# A minibinder on the helices and loops of type III pantothenate kinase

The binder covered a patch of type III pantothenate kinase formed by two helices and their neighboring loops. Alanine, methionine and leucine gave this surface a partly nonpolar character, while serines and charged side chains offered polar partners.

Target sequence: MNLIAIDIGNSSIDMGFFIEEELFVQKIDTNPLLQSSEYSALFAGFMREKNIDKMPEGVIISSVVPGHTDAVKKACRALSKKEPVVLTHKMKTGIDFRIEEPEKLGTDRIAAAAGACGLFGAPVAVIDFGTATTLNFIGSGNKYKGGAIMPGLGLMRNSLFSDTAQLPDVTVSKPVSPLGKDTAECIRSGIVYGTAGAVERIISEAEKTEGENFKVVVTGGNAEFILPFLRKVDHSEPALVLKGLRFIYSLSDRRNA

Starting binder, 63 residues: GLKSVDDDEFKEFFEFLAKLYDEDPDELYDEAKKRYEERKKKGDMTFADIFDIFLEVYEEKNR

Modelled complex:
């Protein structure tokens, strides 16, 4: 089944073109907001570049940026001539979300949870190193147990630069040592080793609390900077949210597609 | 951004869009070229403009 899956995030829009057994991903910056025809042209242009000459049979969108959803939805409708499915907490996901405010859980976190369970099975911890670093825990029986949110690497870096008088703007990269010998290396160490340590500590505490061992699945654009510093990673899946959207789409009533 | 599309880029992208929609580009091209030339007089053209032109002629043909 040929499908377009779109993850509209705070920093990037990731567009997945599932073509038979292949996935082609186009990433664009979330800002500035473009006109719907500009998104359509970007999508069609990428399809041309990848020699995708058949129209996708469906479209699914996850958005945590409400101001962009309408433009991207209109672009997909114009391109595909089909009504895009916009993921909500009310849709079938294969995950039992028994939390206080399921409507406030970001749909990217819902999709990532569905993807992790579909690919690797529960119990699973999903760590997304995106604009924020998020953790989501799915226990036995595909039961959502909760999660955590902390600043991502870029946000940590930006706060040190923007909110202090003298700290420099430092490129996020792998530290060469936990003990930095100049200001830039001190910042890199603190951000990268600190994030790895915080993630590992939260996983350890969650395992104690739940009495379960979680497979660790990592994703997100910043994962490459953290992976070498994590002690246990069972899977690295850069396209986890998009694969989760495909899985959720497959649970939809196909007669209405 | 604002890079102008030349006539070859217009033709190539339009033909791709026609193929993508299972249309014969020759049936749509004359009217699309006319609109492209008219709008090109008013300012630089982008791939988004070509997509808009394609949809206009496609939807008129398929009404």
């Amino acid at each position: 089944m040929n499908l377009i899956a779109i993850d509209i995030g705070n920093s990037s829009i990731d567009m997945g073109f599932f073509i038979e057994e292949e996935l082609f991903v186009q990433k664009i910056d979330t800002n500035p907001l473009l006109q719907s025809s500009e998104y359509s042209a970007l999508f069609a242009g990428f399809m041309r570049e990848k020699n995708i000459d058949k129209m996708p049979e469906g479209v699914i969108i996850s958005s945590v940026v409400p101001g962009h959803t309408d433009a991207v939805k209109k672009a997909c409708r114009a391109l595909s001539k089909k009504e895009p499915v916009v993921l909500t907490h009310k849709m079938k996901t294969g995950i039992d979300f028994r939390i206080e405010e399921p409507e406030k859980l970001g749909t990217d976190r819902i999709a990532a949870a569905a993807g992790a369970c579909g690919l690797f099975g529960a119990p699973v911890a999903v760590i997304d190193f995106g604009t924020a670093t998020t953790l989501n825990f799915i226990g036995s029986g595909n039961k959502y147990k909760g999660g955590a949110i902390m600043p991502g690497l870029g946000l940590m870096r930006n706060s040190l630069f923007s909110d202090t008088a003298q700290l420099p703007d430092v490129t996020v990269s792998k530290p060469v040592s936990p003990l930095g010998k100049d200001t830039a290396e001190c910042i890199r160490s603190g951000i990268v080793y600190g994030t790895a340590g915080a993630v590992e500590r939260i996983i350890s505490e969650a395992e104690k609390t739940e009495g379960e061992n979680f497979k660790v699945v990592v994703t997100g654009g910043n994962a490459e900077f953290i992976l070498p510093f994590l002690r246990k990673v069972d899977h690295s899946e850069p396209a986890l949210v998009l694969k989760g959207l495909r899985f959720i789409y497959s649970l939809s009533d196909r007669r209405n597609a | 951004g604002l890079k102008s599309v030349d006539d070859d880029e217009f033709k190539e992208f339009f033909e791709f869009l026609a193929k993508l929609y299972d249309e014969d580009p020759d049936e749509l091209y004359d009217e699309a070229k006319k609109r492209y030339e008219e709008r090109k007089k008013k300012g630089d053209m982008t791939f988004a403009d070509i997509f808009d032109i394609f949809l206009e002629v496609y939807e008129e043909k398929n009404r």

All structures and outcomes came from computational prediction and scoring of the interface, and none was confirmed by experiment.

In the starting model, binder helix 1 laid F13, F16, L20 and Y21 across the target, and its K19 formed a salt bridge with target D53. Binder helix 3 contributed A48 and F51. Each trial was compared with the parent, meaning the best design up to that point.

## Helix 1 along target A44 to M55

Trial 1 made the replacement F13Y, and predicted affinity decreased sharply. Binder F13 had rested against target A44 and R48, whereas the variant could not be placed reliably on the target. Tyrosine adds only a hydroxyl, so the site may have lacked the room or the hydrogen-bond partner for a polar ring tip.

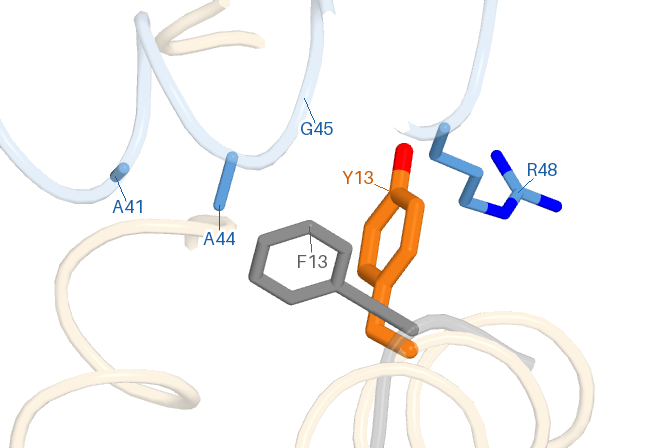
F13Y is shown with the old side chain in gray, the new one in orange, and target A41, A44, G45 and R48 in blue. Dashes in these pictures mark polar contacts in a single prediction; the text follows the consensus of the predictions, so the two can differ.

Trial 2 combined F16L with L17D and was strongly disfavored by the calculation. Binder F16 had lain against target M47 and R48, while L17 only grazed target A44. No dependable binding arrangement emerged for the variant. Both the loss of a broad aromatic face and a new charge near a nonpolar surface could have been costly, but their effects could not be separated.

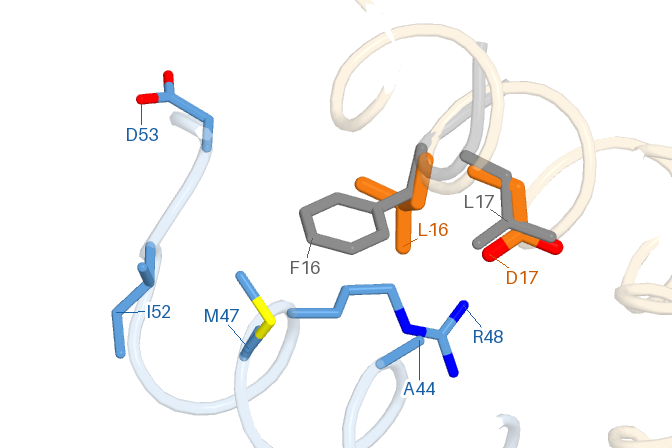
F16L and L17D are overlaid on the parent's pose beside target A44, M47, R48, I52 and D53.

In trial 3, L20M gave a design expected to be a weaker binder. Binder L20 had contacted target M47, D53, K54 and M55. Methionine kept M47 and D53 and reached L79, but let go of K54 and M55. The branched leucine probably fitted this loop better than a longer, more flexible chain did.

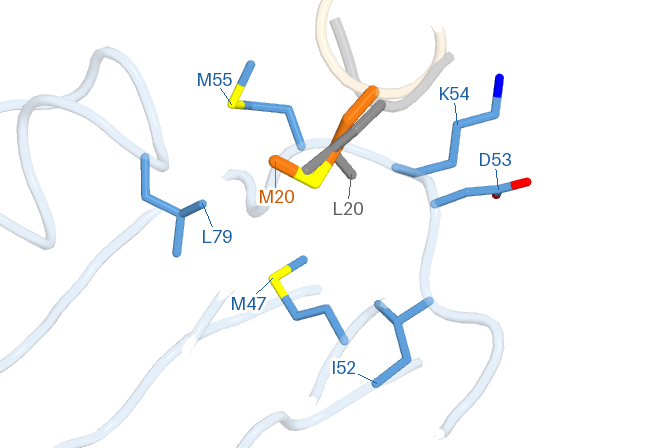
L20M is shown among target M47, I52, D53, K54, M55 and L79.

Trial 4 paired E12D with L20M, and the result was inferior by the score. Binder E12, also in helix 1, had only brushed target R48, and aspartate kept its charge on a shorter chain. The variant's placement was too uncertain to read contacts from. Since L20M was already unfavorable alone, E12D could not be blamed for the decline.

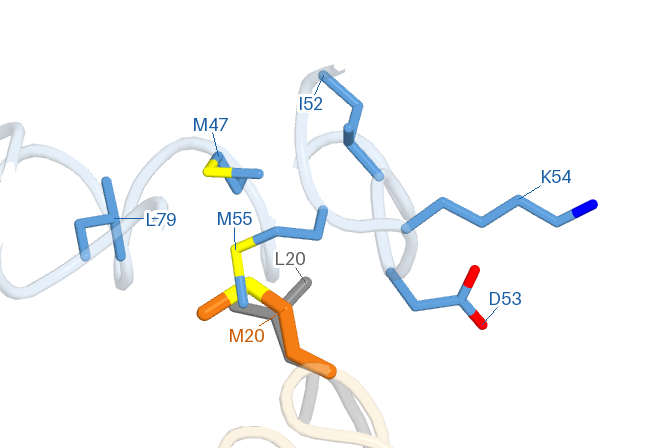
L20M, from the variant also carrying E12D, appears with target M47, L79 and the loop from I52 to M55.

## Helix 3 beside target S37 and A78

Trial 5 introduced A48V and L55Q, which together were expected to hurt binding. Binder A48 had sat against target S37 and E38, and binder L55 lay at the edge of target A78. The model found no trustworthy position for this variant. Valine may have crowded a close approach, or glutamine may have disturbed nonpolar packing. The starting design remained the parent.

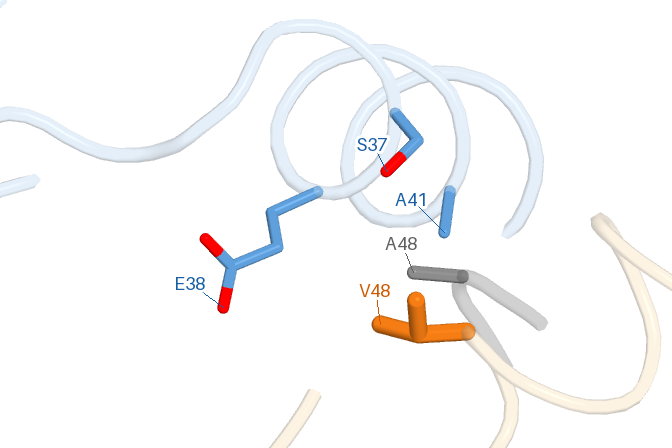
A48V is shown next to target S37, E38 and A41.

With D52N in trial 6, predicted affinity increased. Binder residue 52 made only marginal contact with target S37 before and after, so the contacts did not explain the gain. Removing a negative charge in the general vicinity of target E38 was one possible reason. D52N was carried forward.

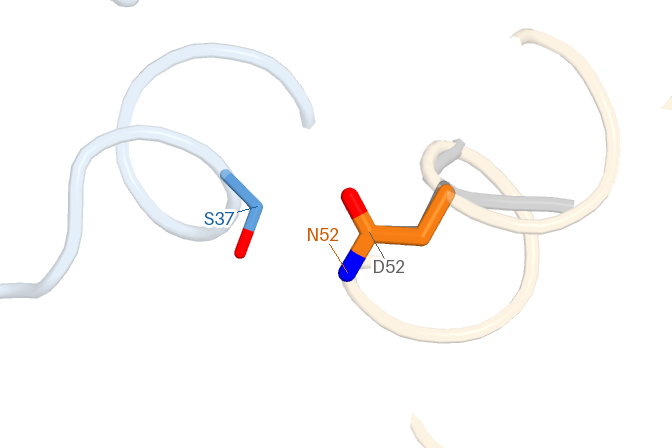
D52N is shown beside target S37.

## The aromatic residues of helix 1

Trial 7 tested Y21F, and the calculation favored it. In the parent, binder Y21 had leaned on target M55, L79 and K81 and hydrogen-bonded to the backbone of A78 and L79. Phenylalanine retained only the packing with L79 and K81, while binder L2 gained contact with target E38.

A hydroxyl must shed water to form an interfacial hydrogen bond, and here the bonding may not have repaid that cost. Y21F joined D52N in the parent.

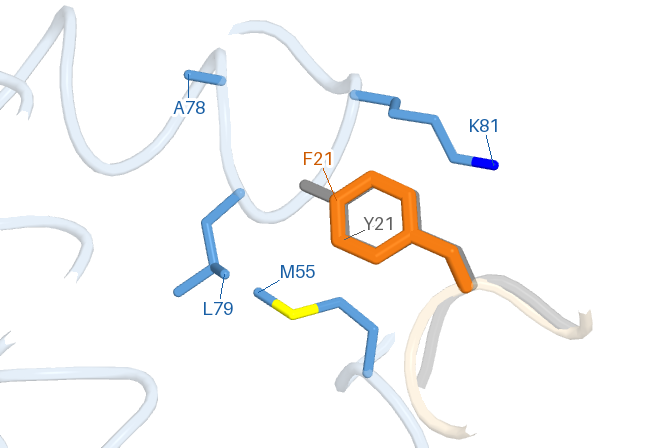
Y21F is shown with target M55, A78, L79 and K81.

F16Q, in trial 8, brought a large decrease in predicted affinity. The parent's F16 had spanned target A44, M47, R48, I52 and D53, bridging helix and loop, and the variant had no reliable docked position. A polar amide was presumably a poor substitute for a ring lying against methionine and the hydrocarbon part of arginine. A need for that ring would also fit trial 2.

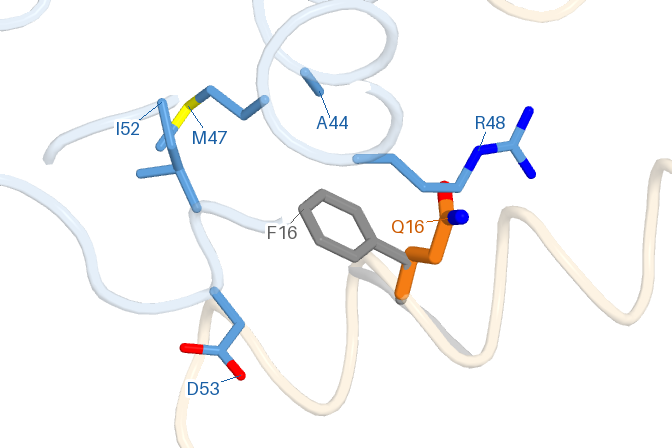
F16Q is superimposed on the parent's pose with target A44, M47, R48, I52 and D53.

## The tip of helix 3 and the target's D53 loop

Trial 9 made N62H and left predicted affinity essentially unchanged. Neither side chain kept a consistent contact with the target from this position at the end of binder helix 3. The replacement was not retained.

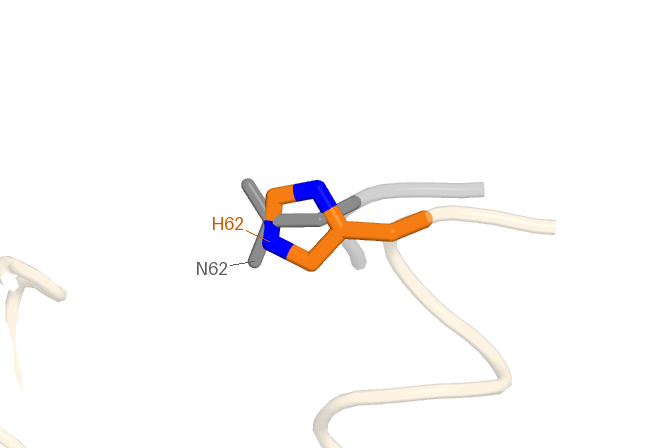
N62H is shown with no target residue near enough to draw.

In trial 10, L20F was inferior by the score. The ring preserved leucine's contacts with target M47, D53, K54 and M55 and added L79, while binder F21 gained target M55. However, binder F16 lost target I52 and D53, suggesting that the extra bulk had shifted its neighbor. Taken with L20M, this implied that position 20 depended on shape as well as hydrophobicity. Leucine stayed.

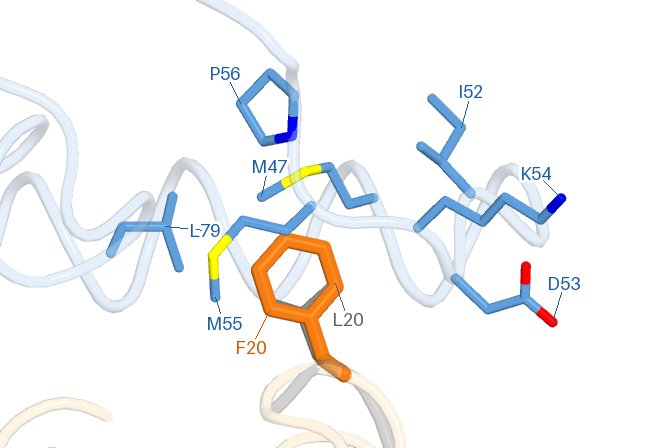
L20F is shown among target M47, L79 and the loop from I52 to P56.

## Around target A78 and L79

Trial 11 combined K42Y and L55M, giving a design expected to be a stronger binder. Position 42, in binder helix 2, had no persistent target contact as either residue, and binder position 55 still only skimmed target A78. Packing was lost between binder L2 and target E38, and between binder Y58 and target K81. These contacts did not account for the gain, and neither replacement could be credited alone. Both entered the parent.

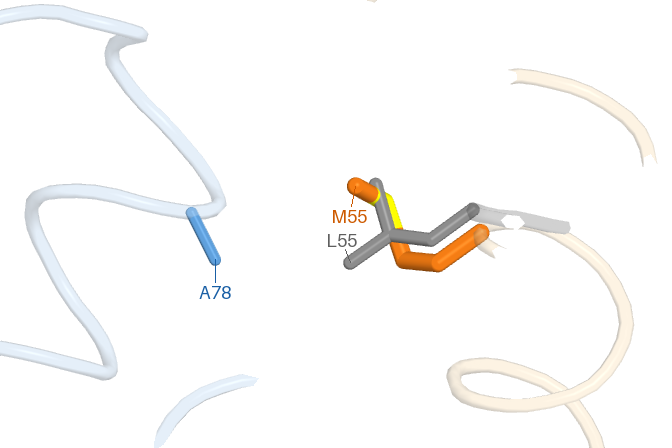
The binder replacement L55M is shown near target A78.

Trial 12 made F21Y and F51V, and predicted affinity decreased steeply. Binder F51 had reached from helix 3 across target S37, S40, A78 and L79, whereas valine met only S40 and A41. Binder Y21 kept the packing with target L79 and K81 and recovered its backbone hydrogen bonding. Binder L2 and A48 also gained target E38 and S37, respectively.

Valine was probably too short to bridge the two target helices, although reversing Y21F may have contributed as well. The pair was discarded.

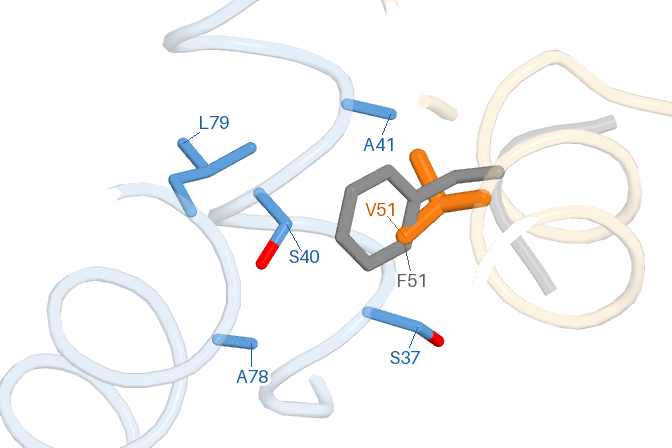
F51V is shown with target S37, S40, A41, A78 and L79.

## Binder loops and the interface rim

D24N, in trial 13, was about equal to the parent by the score and was not kept. This binder loop position had no lasting contact with the target as either acid or amide. Binder L2 regained target E38 without evident benefit.

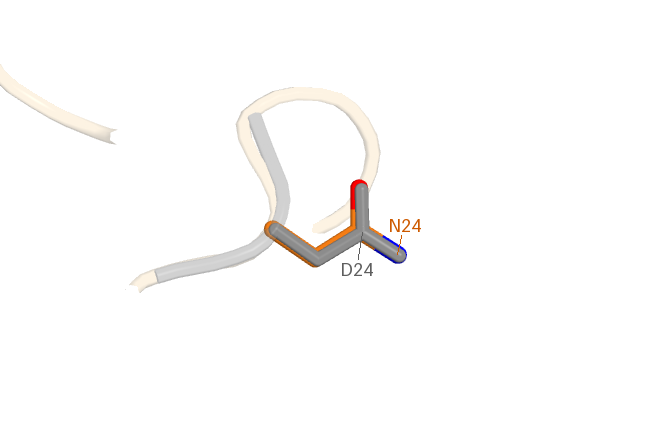
D24N is shown without target residues, as none lay close enough.

Trial 14 joined L2F to F21Y, a combination disfavored by the calculation. Binder L2 had only grazed target E38, whereas phenylalanine reached from that loop to pack against L34 and E38. Binder Y21 hydrogen-bonded to the backbone of target A78 and kept K81, but exchanged L79 for M55. Binder F51 also lost target L79. Poorer coverage of L79 was a plausible cause, though the effect of L2F was not isolated. Neither replacement was kept.

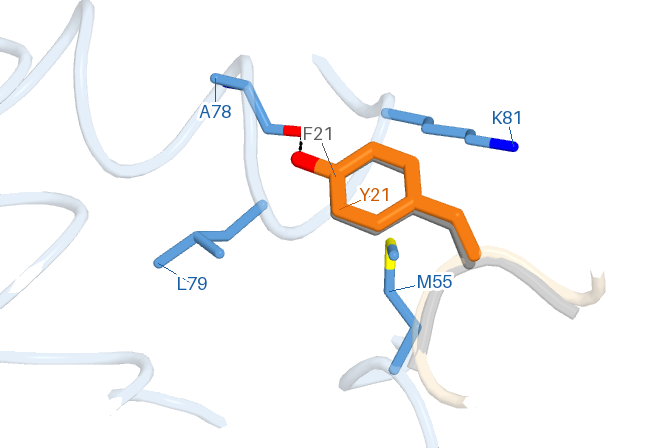
F21Y is shown beside target M55, A78, L79 and K81.

Trial 15 reversed a charge with K3E, and predicted affinity stayed about level. Neither side chain engaged the target steadily from this binder loop. The contact between binder L2 and target E38 reappeared, again to no clear effect, and the parent was retained.

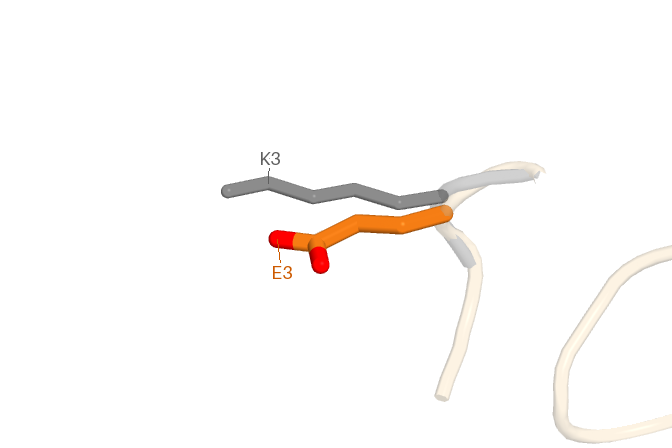
K3E is shown with no target residue within drawing range.

## The interface as a whole

The best design came from trial 11 and carried Y21F, K42Y, D52N and L55M. Its predicted affinity was far above that of the starting design, and its interface was modelled with confidence.

Final binder: GLKSVDDDEFKEFFEFLAKLFDEDPDELYDEAKKRYEERKKYGDMTFADIFNIFMEVYEEKNR

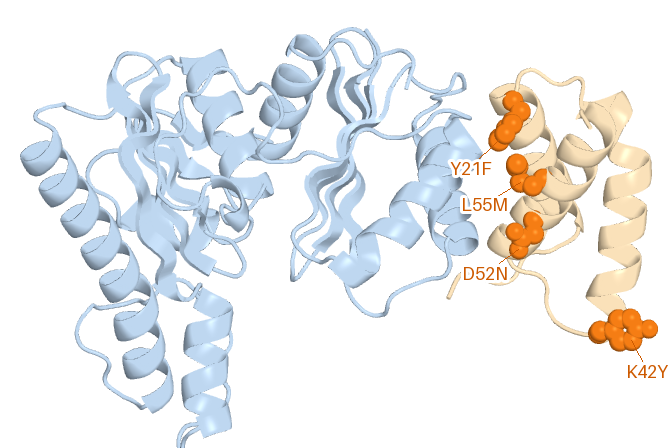
The final complex is shown with the target in pale blue, the binder in pale orange, and side chains that differ from the start as orange spheres.

The predictions favored a closely fitted nonpolar face on binder helix 1. It placed F13 on target A44 and R48, F16 across target A44, M47, R48, I52 and D53, and F21 on target L79 and K81. Binder L20 suited target M47 and the D53 to M55 loop, while the positive charge of binder K19 paired with target D53.

On helix 3, the favored design bridged the target helices with aromatic F51, kept the small A48 against target E38, and hydrogen-bonded Y58 to target K81. K19 and Y58 were never varied, and A48 and F51 were changed only alongside other residues, so their requirements were less certain. Neutral asparagine was preferred to aspartate at binder position 52, and binder Y42 and M55 were supported only as a pair.

The calculations argued against adding a hydroxyl at binder position 13 or 21, replacing the ring at 16, or exchanging L20 for methionine or phenylalanine. More tentatively, they also discouraged shrinking F51 or enlarging A48.